# Shaping a minibinder against a DUF5615 domain-containing protein

A phenylalanine projects from a strand of the target, a DUF5615 domain-containing protein, next to a pair of isoleucines. Nearby helices and loops complete the site, which a 93-residue minibinder meets with two helices.

Target sequence: MALAYYFDVHIPRAIKNGLLLKGIDVLTSQDDDTSLLSDFEILKRATEKNRVMVSFDDDLLSIAANLISKGDKFGGLIYAHPMRITIGKCVKDLELIALSLLPDEMKNQIIFLPLKSDV

Starting binder sequence: NAEAMLKLLDQILESQFEFLPLEAEELVERIRRLAKKGKKKDTDTDDKTVEEIIIESTVSFLRFVPNYVENLIELVFPILERVIEELEEELQQ

The two are predicted to dock like this:
């Protein structure tokens, strides 16, 4: 029932490991042997696998934004600037999203991390 | 549960409103980088001038914002529908 993620090569292993310990399904470009594919091909690959793309890469963000500009479809992207989020916050936010949203709800979305905490 | 989904929805929407100024900043920064290149050397102009690249980037951003907002609204309705369904099930018990 939880979302499954697709990580690009830039996501620290500690984030993957933190999610796996919480039972969240994560596939990385390293695991999928797609480390050399273009950013567009990786985003398409994640969509084909029914996984939400997770990235720290501004180039991948730009590709997803362009798809939205054109009205094109994709499986969704969760983006964070690595200097604006800690590993712990990233794991916490990704877990919350994975346990709360369905794959159809993430279609054509870009969600920016970190999520704003309750006051 | 319904309350948790509503809290998450609020957290997502609040943080996405913070994102919109950052996207505008990124557009401005891209324009600054292209303007620097145009002043020193026009290396990004195989087929396009620096001005054409700036115009295309600006148009792309202006199309992005309304589509992004529409997509966020489309996120809200399915989540609210699931919340309503969960609350109805709780009332039947």
């Amino acid at each position: 029932m939880a979302l499954a993620y697709y990580f690009d090569v830039h996501i620290p292993r500690a984030i993957k490991n933190g999610l796996l310990l919480k039972g969240i399904d994560v596939l990385t470009s390293q695991d999928d042997d797609t480390s050399l594919l273009s950013d567009f091909e990786i985003l398409k690959r994640a969509t084909e696998k029914n996984r939400v793309m997770v990235s720290f890469d501004d180039d991948l963000l730009s590709i997803a934004a362009n798809l939205i500009s054109k009205g094109d479809k994709f499986g969704g992207l969760i983006y964070a600037h690595p200097m604006r989020i800690t590993i712990g916050k990233c794991v916490k936010d990704l877990e919350l999203i994975a346990l709360s949203l369905l794959p159809d709800e993430m279609k054509n979305q870009i969600i920016f991390l970190p999520l704003k905490s309750d006051v | 549960n319904a309350e948790a989904m509503l809290k998450l929805l609020d957290q997502i929407l609040e943080s996405q409103f913070e994102f919109l100024p950052l996207e505008a900043e990124e557009l401005v920064e891209r324009i600054r980088r292209l303007a620097k290149k145009g002043k020193k050397k026009d290396t990004d102009t195989d087929d396009k001038t620096v001005e054409e690249i700036i115009i295309e980037s600006t148009v792309s951003f202006l199309r992005f914002v309304p589509n992004y907002v529409e997509n966020l609204i489309e996120l809200v309705f399915p989540i609210l529908e699931r919340v309503i369904e969960e609350l109805e099930e709780e009332l039947q018990q």

All structures and effects described here come from computation, and none from experiment. Each design places one or two mutations in the running best, initially the starting binder, and is compared with it.

## Design 1: L75->E

Binder L75, in helix 2, rests against target L101, E105 and Q109. Under L75->E, predicted affinity goes down, and the mutation is dropped. The model cannot place this binder with confidence. Glutamate probably suffers from bringing a charge beside the nonpolar L101 and the already negative E105.

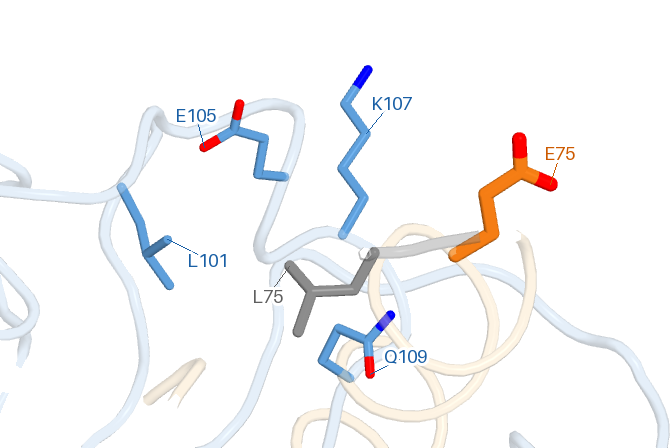
L75->E is overlaid on the earlier pose near target L101, E105 and Q109, with the old side chain gray, the new one orange and target residues blue. These views use one predicted model apiece and draw its polar contacts as dashes; a bond that most other predictions lack is treated as absent in the text.

## Design 2: L72->F

Binder L72, in helix 2, only grazes target Q109. Introducing L72->F increases predicted affinity, making this the running best. The ring also just brushes Q109, but binder A4 and M5 now meet target S100, and binder K7 reaches target L96. Binder Q11 loses a hydrogen bond to the target K116 backbone. The benefit may be indirect, arising from how the helices sit.

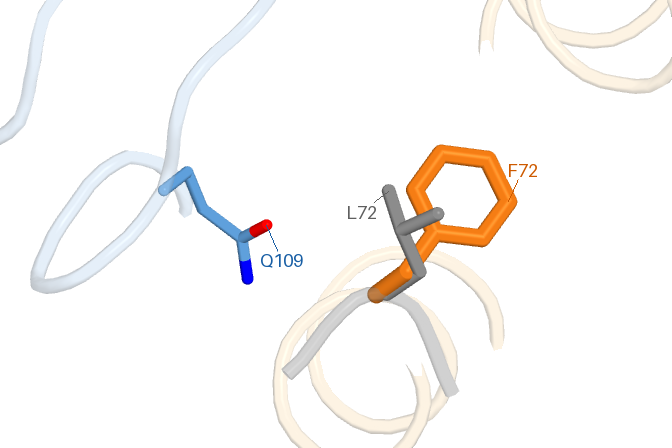
L72->F is shown beside target Q109.

## Design 3: F19->L and E26->L

In helix 1, binder F19 lies against target F112, and binder E26 sits near the like-charged target D58. Our model estimates that the pair leaves binding about the same, so neither mutation is kept. L19 still contacts F112, L26 skims target R84, and binder I12 reaches target I111. Both changes may be mild, or their effects may cancel.

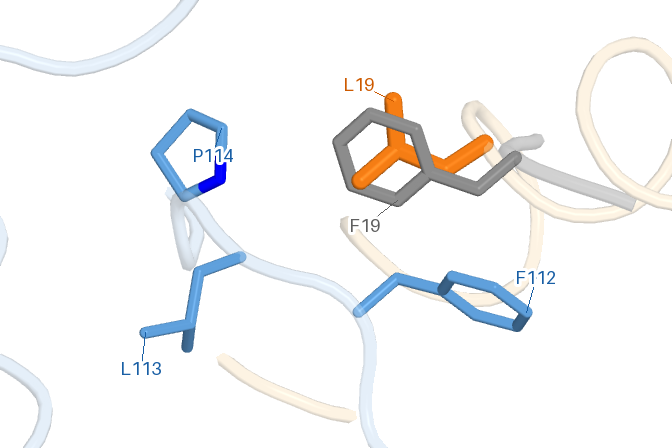
F19->L is shown with target F112, L113 and P114.

## Design 4: E23->M and P78->N

Binder E23 in helix 1 contacts target F112, and binder P78 in helix 2 contacts target E105. Under these mutations, predicted affinity goes up sharply, and both enter the running best. Each position keeps its partner. Binder R82 now packs against E105, although binder S60 loses its hydrogen bonding to target S69. Methionine may suit an aromatic neighbor better than glutamate does, and removing proline may steady the helix, but the contributions cannot be separated.

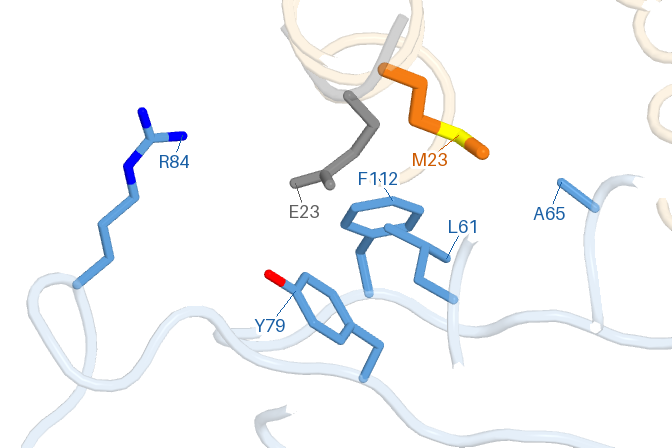
E23->M is shown with target A65, Y79, R84 and F112.

## Design 5: S60->N

Binder S60, in helix 2, lightly touches target N66 and S69. Introducing S60->N leaves predicted affinity essentially unchanged, and serine stays. N60 hydrogen-bonds to S69, and binder E14 forms a salt bridge with target K116. Such bonds may earn little because they replace similar ones with water.

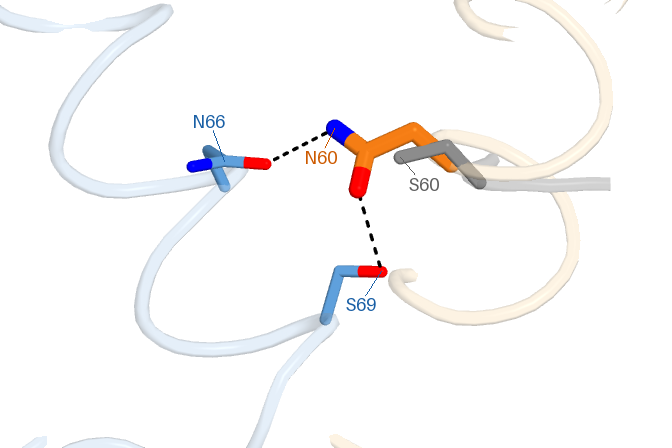
S60->N is shown with target N66 and S69.

## Design 6: F64->Y and I79->L

In helix 2, binder F64 leans on target A65 and I68, and binder I79 on target L101. Our model estimates that the pair diminishes binding, so it is discarded. Both positions retain their partners, and Y64 adds target S69, but binder A4 parts from target L99 and binder L75 from target E105. Either the added hydroxyl or the altered branching could disturb the fit.

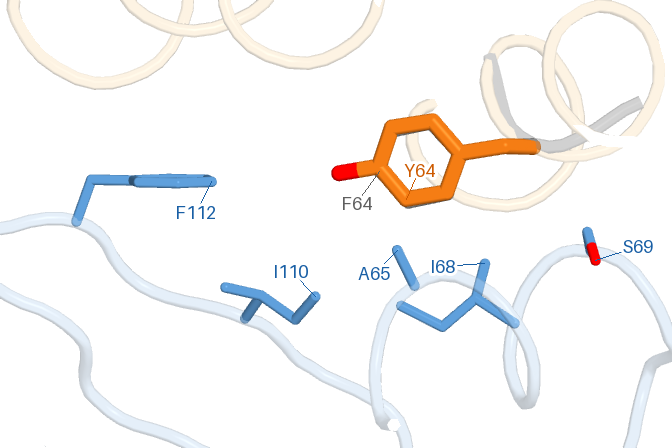
F64->Y is shown with target A65, I68 and S69.

## Design 7: F72->R

Binder F72 has only marginal contact with target Q109. Under F72->R, predicted affinity goes down, and phenylalanine is retained. Arginine hydrogen-bonds to Q109 and the target I110 backbone, while binder Q16 stops packing against target I111. With phenylalanine outperforming both leucine and arginine, aromatic shape seems more useful here than extra hydrogen bonds.

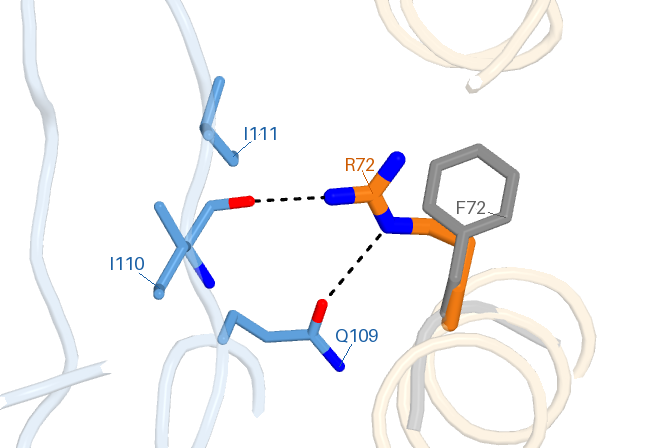
F72->R is shown with target Q109, I110 and I111.

## Design 8: I12->L and E18->Q

In helix 1, binder I12 brushes target L115, and binder E18 brushes target K116. Introducing both mutations increases predicted affinity, and they join the running best. L12 settles against target I111, whereas Q18 has no lasting target contact. Leucine's different branching offers a plausible explanation, though an indirect effect of removing the charge at 18 remains possible.

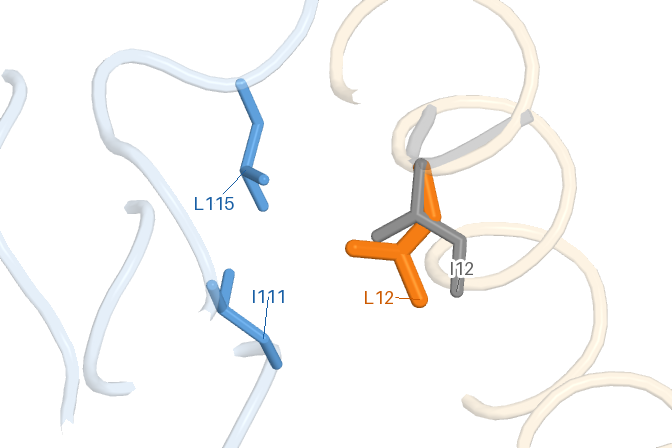
I12->L is shown with target I111 and L115.

## Design 9: F64->H and F72->L

Binder F64 now covers target A65, I68 and S69, while binder F72 skirts target Q109. Our model estimates that the pair greatly diminishes binding, and it is set aside. No reliable bound arrangement emerges. Reversing the mutation from design 2 probably costs something, and the smaller, more polar histidine may cover A65 and I68 poorly.

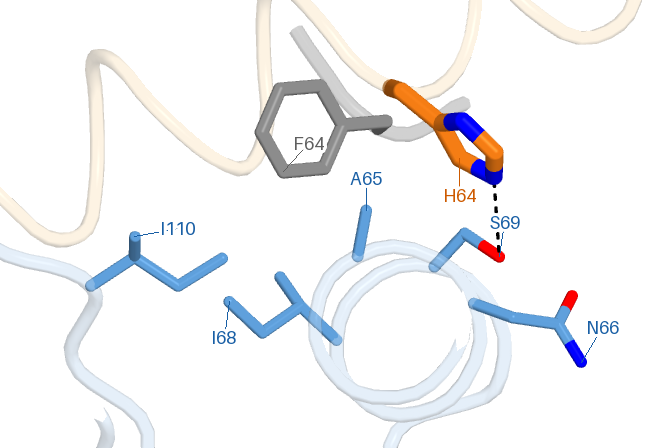
F64->H is shown with target A65, I68 and S69.

## Design 10: N1->F and S15->L

Binder N1, in the terminal loop, grazes target L99, and binder S15 in helix 1 sits against target L115. Under these mutations, predicted affinity goes down steeply, so both are dropped. F1 finds no stable partner, while L15 contacts both L115 and target K116. The contacts do not explain the loss, though crowding at 15 or an exposed ring at 1 could contribute.

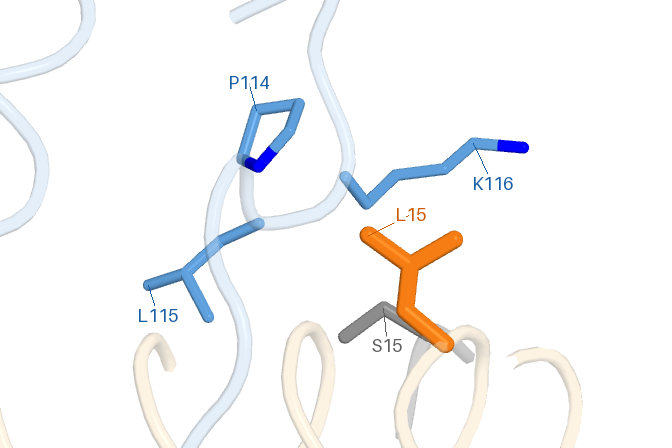
S15->L is shown with target P114, L115 and K116.

## Design 11: E26->L

Binder E26 has no persistent target contact in the running best. Introducing E26->L alone greatly decreases predicted affinity, and glutamate stays. Leucine barely reaches target D58 and Y79, while binder F64 loses target S69 and binder Y68 loses target I68. These losses suggest a shift in how helix 2 sits. The same mutation appeared harmless in design 3, paired with F19->L in an earlier binder, so its effect seems to depend on context.

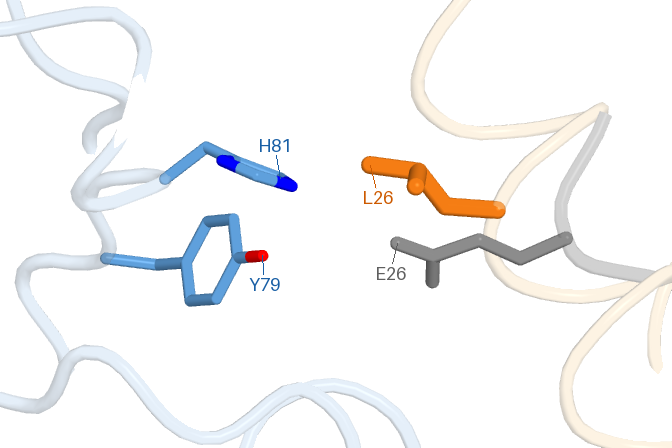
E26->L is shown near target Y79 and H81, with the old binder overlaid on the new pose.

## Design 12: N78->S

Binder N78 rests against target E105. Our model estimates that N78->S does not appreciably change binding, and asparagine is kept. Serine preserves the contact and adds a hydrogen bond, while binder R82 loses its packing against E105. Either small polar residue appears to serve.

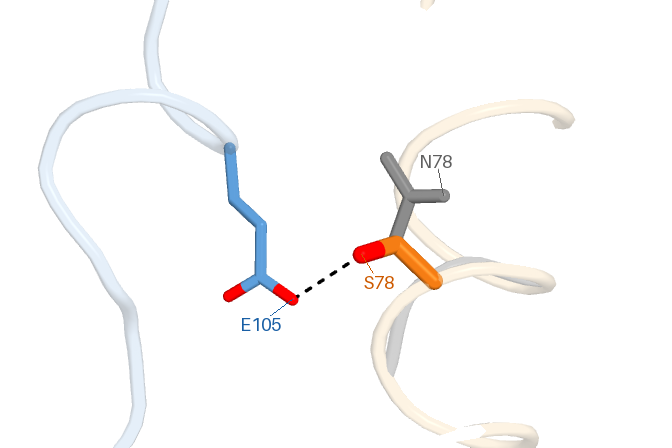
N78->S is shown beside target E105.

## Design 13: Q11->E and L12->G

In helix 1, binder Q11 lies along target L115 and K116, and binder L12 contacts target I111. Under this pair, predicted affinity goes down sharply, and neither mutation is kept. E11 makes a backbone-to-backbone hydrogen bond with K116, but G12 no longer reaches I111. Binder L8 also loses target I97, and binder S15 loses L115. Glycine likely leaves a gap and loosens the helix, although the new charge may share the blame.

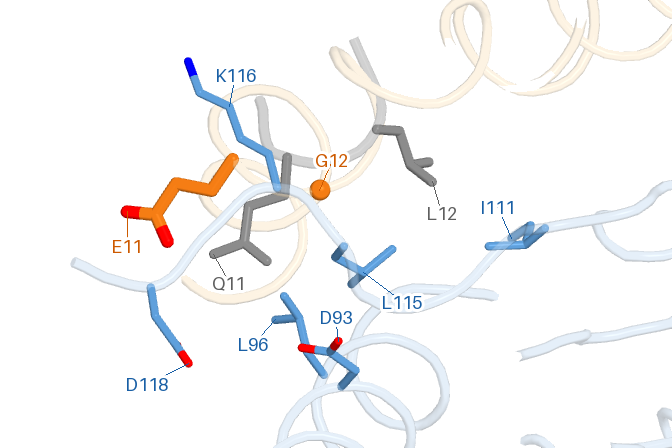
Q11->E and L12->G are shown with target I111, L115 and K116.

## Design 14: Q11->R and F19->L

Binder Q11 touches target L115 and K116, and binder F19 meets target F112. Introducing the two mutations decreases predicted affinity, so the running best stands. R11 lies against target L96 and L115 but approaches the positive target K89. L19 still touches F112. Charge repulsion and the loss of ring-to-ring packing are both candidate causes.

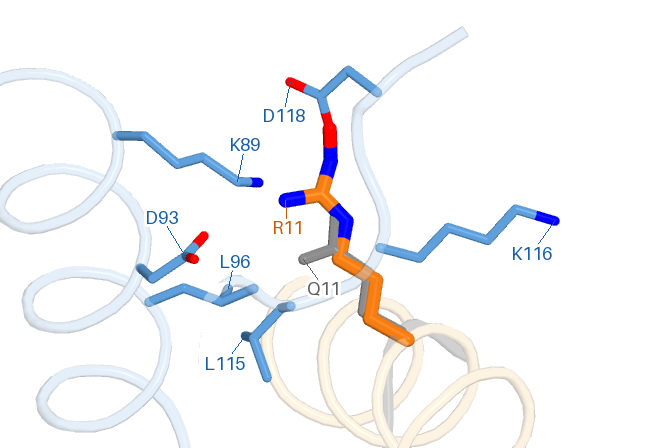
Q11->R is shown with target K89, L96, L115 and K116.

## Design 15: F64->W and R82->S

Binder F64 contacts target A65, I68 and S69. Farther along helix 2, binder R82 forms a salt bridge with target E105, hydrogen-bonds to the target S100 backbone and packs against target L102. Our model estimates that the pair diminishes binding, and it is discarded. S82 offers only a hydrogen bond to E105, W64 loses S69, and binder Y68 leaves target I68. Serine seems too short to replace arginine, and tryptophan's bulk may add to the cost.

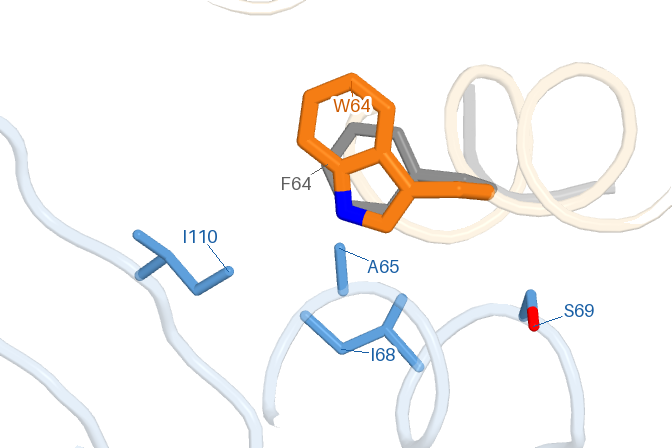
F64->W is shown with target A65, I68, S69 and I110.

## Design 16: L8->F and F64->Y

Binder L8, in helix 1, nestles among target L96, I97, S100 and L101, while binder F64 covers target A65, I68 and S69. Under these mutations, predicted affinity goes down greatly, and both are dropped. Both positions keep all their partners, and F8 also reaches target L115. Binder E26 comes near the like-charged target D58. The ring at 8 may be too large, but F64->Y, shared with design 6, is also suspect.

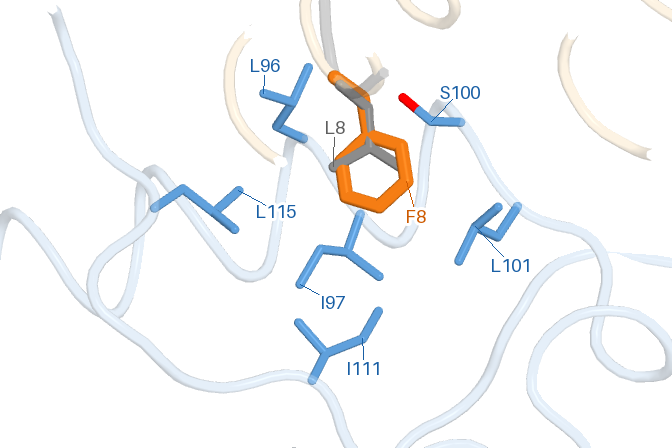
L8->F is shown with target L96, I97, S100, L101 and L115.

## Design 17: A4->K and K7->L

Early in helix 1, the backbone of binder A4 hydrogen-bonds to target S100, and binder K7 contacts target L96. Introducing the pair leaves predicted affinity about the same, and it is not carried forward. Both interactions survive, and K4 adds target L99. The tolerance is understandable, since a backbone bond needs no particular side chain and leucine can stand in for lysine's nonpolar stem.

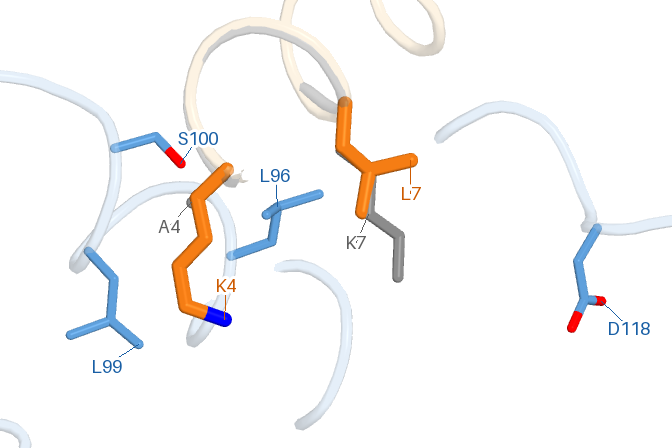
A4->K and K7->L are shown with target L96, L99 and S100.

## Design 18: Q11->R

Binder Q11 runs alongside target L115 and K116. Our model estimates that Q11->R alone makes little difference to binding, and glutamine stays. Arginine keeps both partners. The loss in design 14 therefore points to F19->L or to the combination, even though design 3 tolerated leucine at 19 in another context.

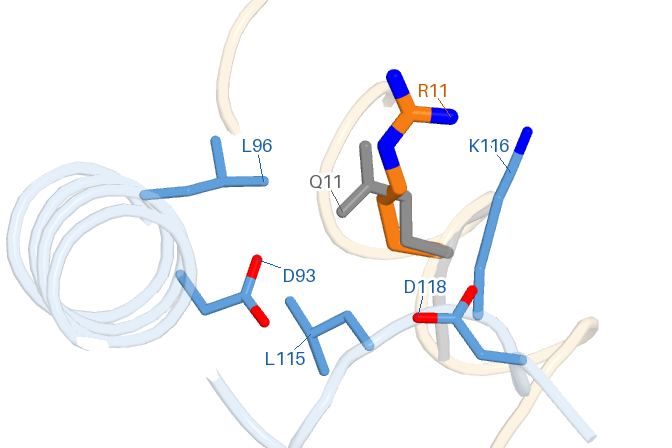
Q11->R is shown with target L96, L115 and K116.

## The overall best binder

Design 8 is the overall best, carrying I12->L, E18->Q, E23->M, L72->F and P78->N. Its interface is modelled with confidence, and its predicted binding is far better than that of the starting binder.

Final binder sequence: NAEAMLKLLDQLLESQFQFLPLMAEELVERIRRLAKKGKKKDTDTDDKTVEEIIIESTVSFLRFVPNYVENFIELVFNILERVIEELEEELQQ

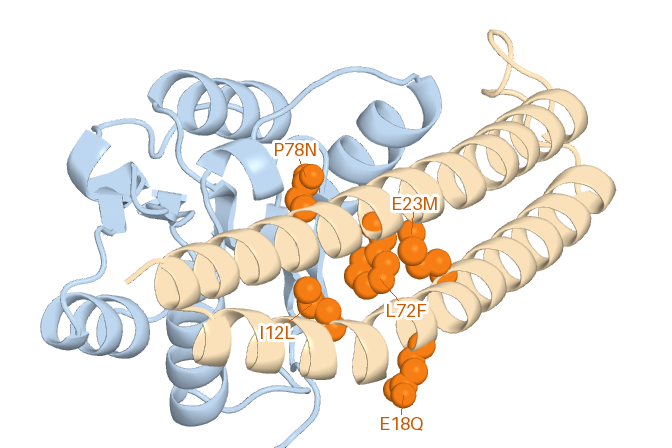
The final complex shows the target in pale blue and the binder in pale orange, with side chains that differ from the start as orange spheres.

## What this target wants from a binder

On helix 1, the predictions favor leucine at 8 against target L96, I97 and L101, leucine at 12 against target I111, a small residue at 15, and phenylalanine at 19 against target F112. These preferences rest on paired mutations and remain tentative. Binder Q16, never varied, hydrogen-bonds to the F112 backbone.

On helix 2, they favor leucine at 75 and isoleucine at 79 against target L101, a small polar residue at 78, and arginine at 82 to pair with target E105. Phenylalanine at 64 suits target A65 and I68: every design replacing it fares worse, although each carries a second mutation. Binder N67, Y68 and N71, also unvaried, supply hydrogen bonds to the target backbone.

Residues with little or no lasting target contact also count, and the predictions favor keeping F72 and E26, along with M23 and Q18, which each arrive in a favorable pair. Positions 4, 7, 11 and 60 accept some variation. The changes to avoid are glutamate at 75, arginine at 72, leucine at 26 and, less certainly, glycine at 12 or extra bulk at 8 and 15. Added contacts or hydrogen bonds alone do not reliably improve predicted binding.